User: How does this starting nanobody sit on its target, Caenorhabditis elegans vitellogenin-6?

Starting design: QVQLVESGGGLVQPGGSLRLSCAASGFRFSSYAMNWVRQPPGKGLEWVSGISKSGDSTTYADSVEGRFTIIRDNDKKMVYLQMTSLKTEDTAVYYCARERYYDFETGTYAFDIEGQGTQVTVSS

Target: ANCVVKSTKINTFDQVAYRNQFTPCYSVLAKDCGSEKSEPRFVVLMKKINEKKEWKNVKVVYGENEIEMYKTEEGLICRVNGEEIEYQPESEIEKKQYNIIWLNKNTLKFDSDDVTVQFDGVNARIHLSALYRNQQCGLCGHYDNEKETEFYDAENQENTIPKFAKSYLYKDSKCN

Reply: Binder R28, Y32, K77 and R98 hold an acidic target loop around E90 and E92, while binder S31 and K53 meet target D111. Binder Y102, F104 and Y109 gather around target R125. Numbering runs sequentially along each chain, without an antibody scheme. All structures and binding changes here are computed, not measured in a lab.

User: Does S57E+F111M+I113V bind more tightly or more loosely than the start?

Reply: Slightly more tightly, by prediction, so this design becomes the reference. Unlike serine, binder E57 hydrogen-bonds to target A1's backbone, though binder G26 and K77 release target E92. The other mutated positions make no lasting contact, and no mutation can be credited alone.

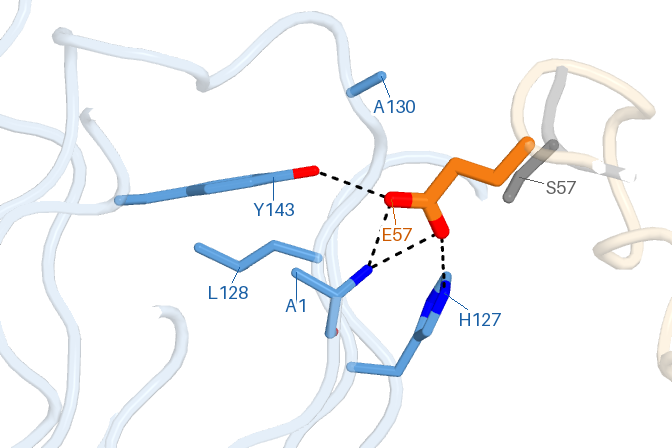
S57E near target A1 and H127, with the old side chain gray, the new orange and target residues blue. Each close-up shows one of several predicted models, with close polar atoms joined by dashes; the text counts only contacts that most of the models share.

User: How does S52H+K53N+Y109H affect recognition?

Reply: Predicted recognition is essentially the same, so the reference stays. Binder H52 gains a hydrogen bond to target H127, but N53 trades lysine's salt bridge with target D111 for a hydrogen bond, and H109 only grazes target R125. Gains and losses may cancel.

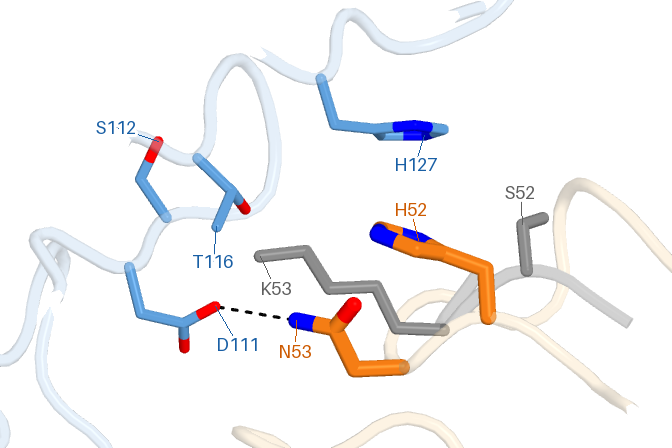
K53N and S52H with target D111, S112, T116 and H127.

User: Does N35S+G50A+E57S hurt or help?

Reply: It hurts predicted binding. E57S removes the bond to target A1. Binder positions 35 and 50 have no stable target contact before or after, so their part is unclear.

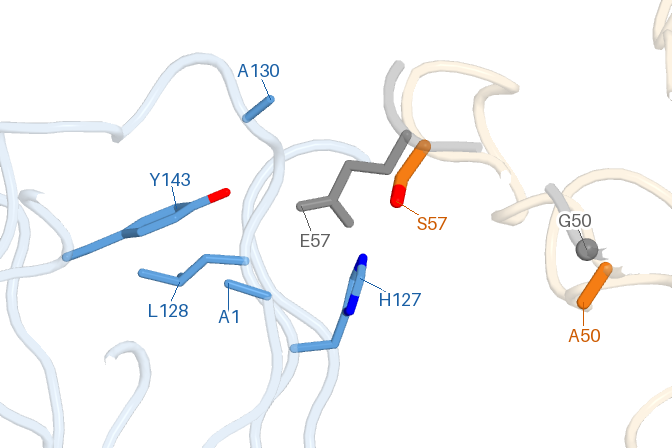
E57S and G50A near target A1, H127 and A130.

User: Does S31N+E57S do anything to binding?

Reply: Yes, it is predicted to weaken it greatly. In the reference, binder S31 bonds to target K109 and D111, and binder E57 to target A1. The mutant cannot be placed reliably, so its contacts are unknown. Asparagine may fit poorly where the smaller serine sits.

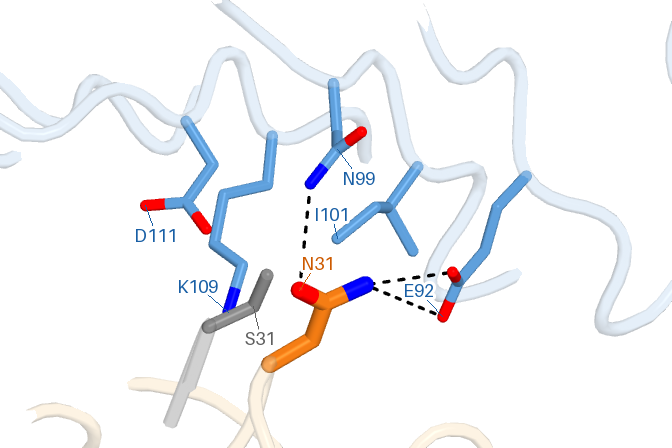
S31N with target N99, I101, K109 and D111.

User: Give a verdict on A33D+E57S+T108K: tighter, looser or the same?

Reply: Slightly looser, as modelled. The binder loses bonds to target A1 and A130 but regains those to target E92, perhaps softening the loss. Binder positions 33 and 108 find no steady partner either way.

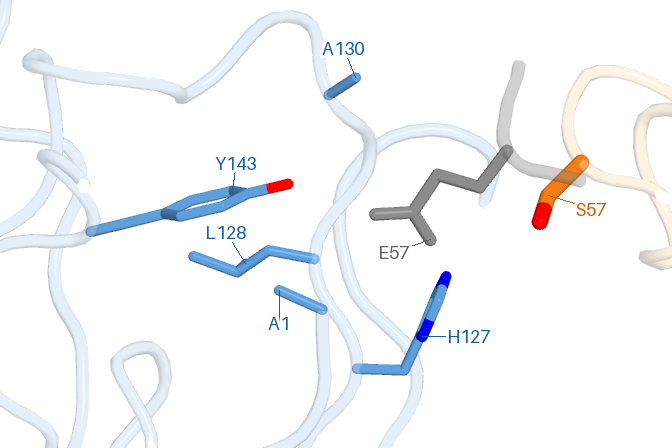
E57S near target A1, L128 and A130.

User: Does E57S+T108K+A110T bind more tightly or more loosely than the reference?

Reply: More loosely, by prediction. The bond to target A1 goes, as does binder E99's salt bridge with target R125. Neither T108K nor A110T adds a contact in return.

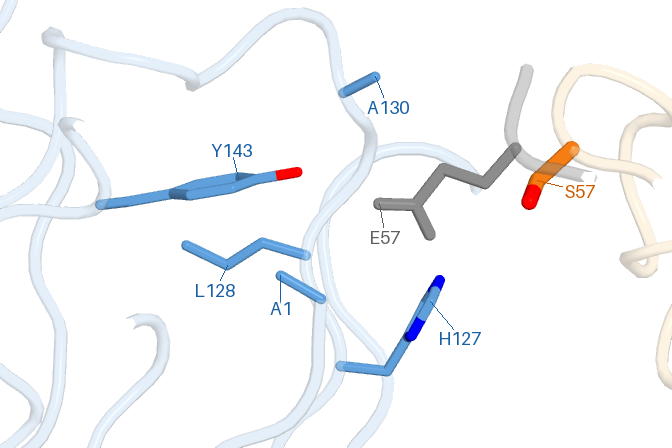
E57S near target A1, H127 and Y143.

User: What does R28T+S30R+E57S+Y109W do to recognition?

Reply: Predicted recognition improves, and all four mutations enter the reference. Binder R28 bonds to the backbone of target I93 and E94; the shorter T28 bonds to target S91 and I93, pairing backbone to backbone with S91. Binder R30 newly leans on target K95, and W109 keeps tyrosine's contact with target R125. A closer fit to the loop may outweigh losing the bond to target A1, which evidently is dispensable.

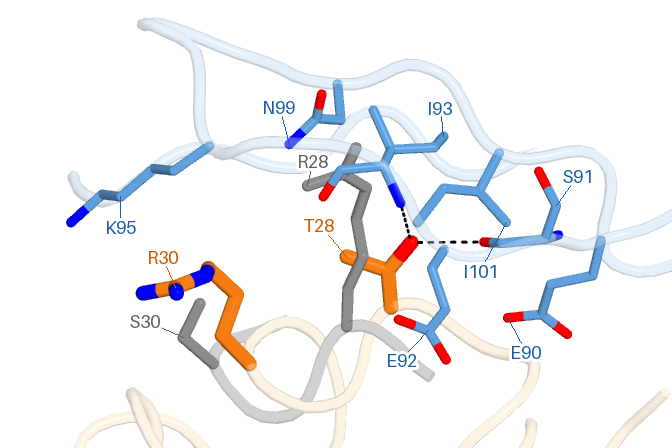
R28T and S30R with target S91, I93 and K95.

User: Say whether R100W+W109Y hurts or helps.

Reply: It hurts, in the prediction, and the pose shifts. Binder R100 hydrogen-bonds to target L103's backbone, whereas W100 merely brushes that residue. Binder Y109 only skims target R125, and T28 loses its backbone pairing with target S91.

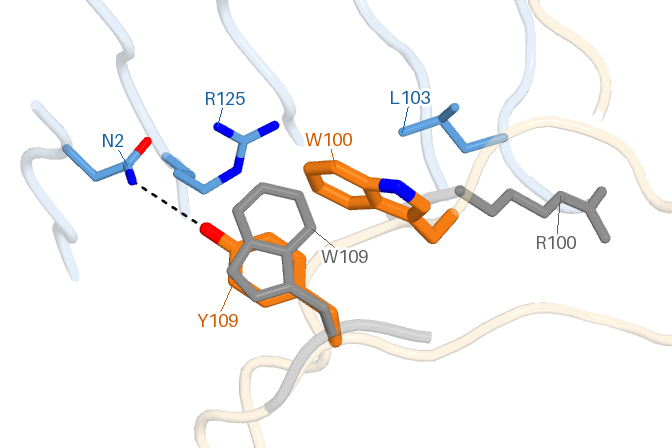
W109Y and R100W with target N2, L103 and R125.

User: Does R100Y+W109Y change binding at all?

Reply: Yes, it weakens computed binding. Binder Y109 still lies against target R125 and adds a bond to target N2, but Y100 lacks arginine's bond to target L103. A bulky ring may suit binder position 100 poorly.

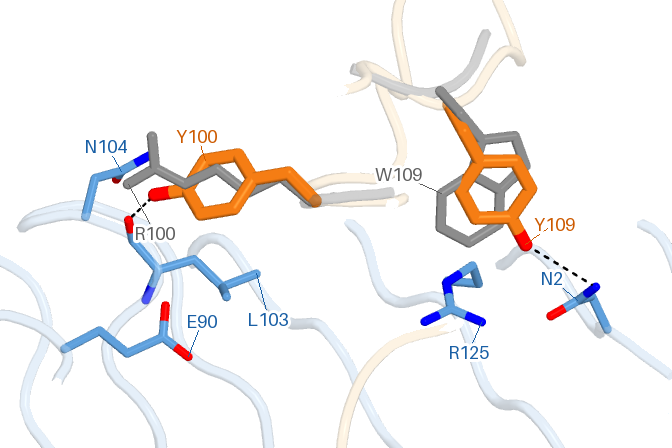
W109Y and R100Y with target N2, E90, L103 and R125.

User: Your verdict on T28W: tighter, looser or the same?

Reply: Looser, as modelled. Tryptophan spreads over target E90 through E94, N99 and I101, but gives up threonine's backbone pairing with target S91, and binder R30 moves from target K95 to E94. The extra surface may not repay the disturbed fit.

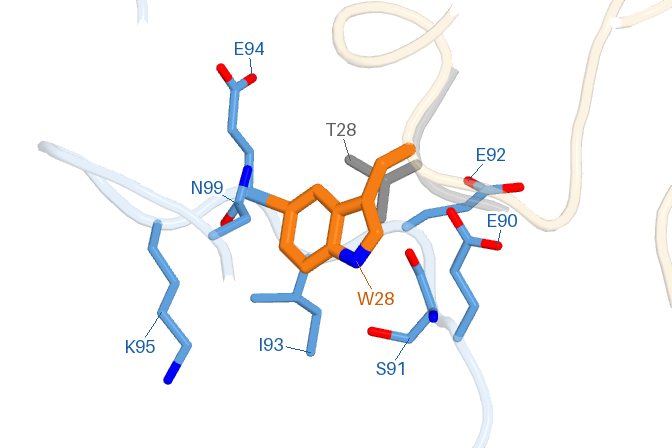
T28W with target E90 through K95 and N99.

User: Does T28Y+A33D+R100K bind more tightly or more loosely?

Reply: More tightly, by prediction, making this design the reference. Binder Y28 keeps the backbone pairing with target S91, rests against target I93, K95, N99 and I101, and hydrogen-bonds to N99. Binder D33 has no steady partner, and K100 loses arginine's bond to target L103. Tyrosine plausibly adds surface without spoiling the fit, though its effect is not isolated.

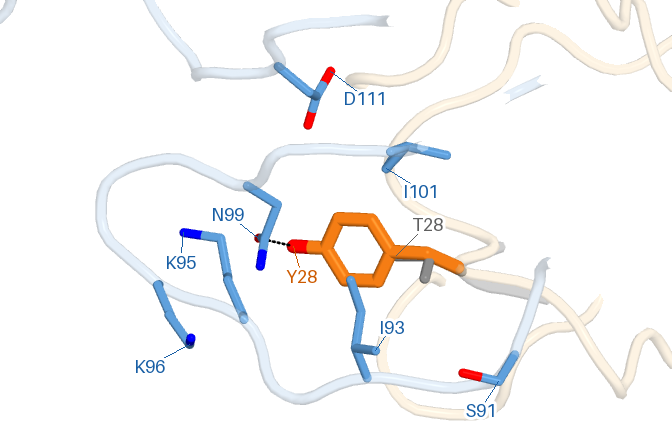
T28Y with target S91, I93, K95, N99 and I101.

User: How does Y28T+W109Y+A110Y affect recognition?

Reply: Predicted recognition suffers. Binder T28 still pairs with target S91 but lacks the ring's broad contact and the bond to target N99. Binder Y109 stays against target R125, and Y110, like alanine, engages nothing steadily.

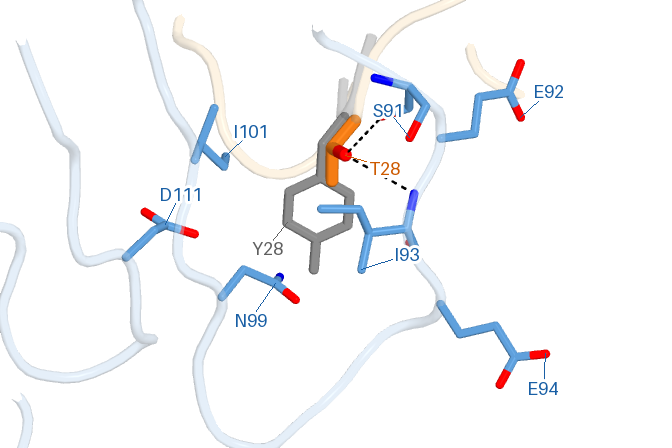
Y28T with target S91, I93, N99 and I101.

User: Does W109Y alone hurt or help?

Reply: Neither, by prediction, so the reference keeps W109. Both rings lie against target R125, with tyrosine also bonding to target N2. This suggests that earlier losses involving W109Y owe more to the accompanying mutations.

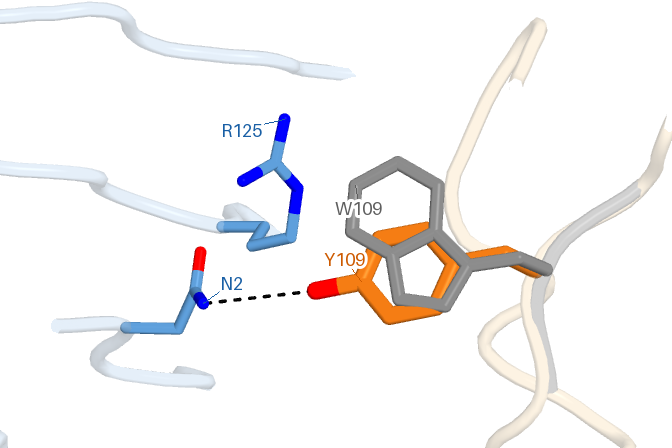
W109Y with target N2 and R125.

User: Does Y102N+W109Q do anything to binding?

Reply: Yes, it sharply weakens predicted binding. Binder N102 adds hydrogen bonds to target Q118 and R125 but loses tyrosine's contact with target V4, while Q109 hardly reaches target R125. Smaller polar groups probably cannot replace rings covering a valine and arginine's flat face, though the two mutations' shares are unknown.

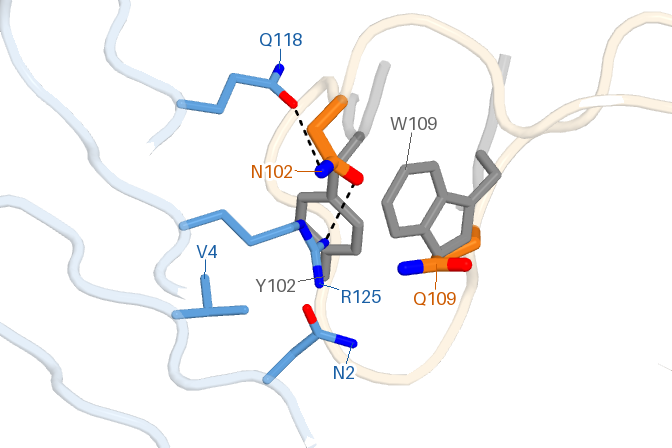
Y102N and W109Q with target N2, V4, Q118 and R125.

User: Which design is best overall?

Reply: The one carrying R28Y+S30R+A33D+R100K+Y109W+F111M+I113V, predicted to bind far better than the start: QVQLVESGGGLVQPGGSLRLSCAASGFYFRSYDMNWVRQPPGKGLEWVSGISKSGDSTTYADSVEGRFTIIRDNDKKMVYLQMTSLKTEDTAVYYCAREKYYDFETGTWAMDVEGQGTQVTVSS

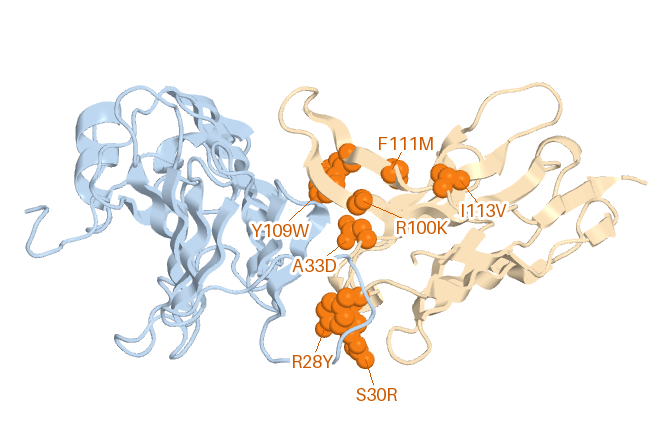
The final complex, with the target pale blue, the binder pale orange and side chains differing from the start as orange spheres.

User: What does this target want from a binder?

Reply: The predictions favor aromatic cover around target V4 and R125: binder Y102, F104, and tryptophan or tyrosine at 109. At the target's acidic loop, they favor a design with binder Y28, which combines backbone pairing with broad contact, and with K77 and R98 forming salt bridges. Binder S31 and K53 supply a small hydroxyl and a positive charge for target D111. Support for binder K77, R98 and F104 comes from contacts alone.

The predictions disfavor tryptophan at binder position 28. From combined mutations only, they also argue against asparagine at 31, aromatic rings at 100, and replacing the rings at both 102 and 109 with smaller polar side chains.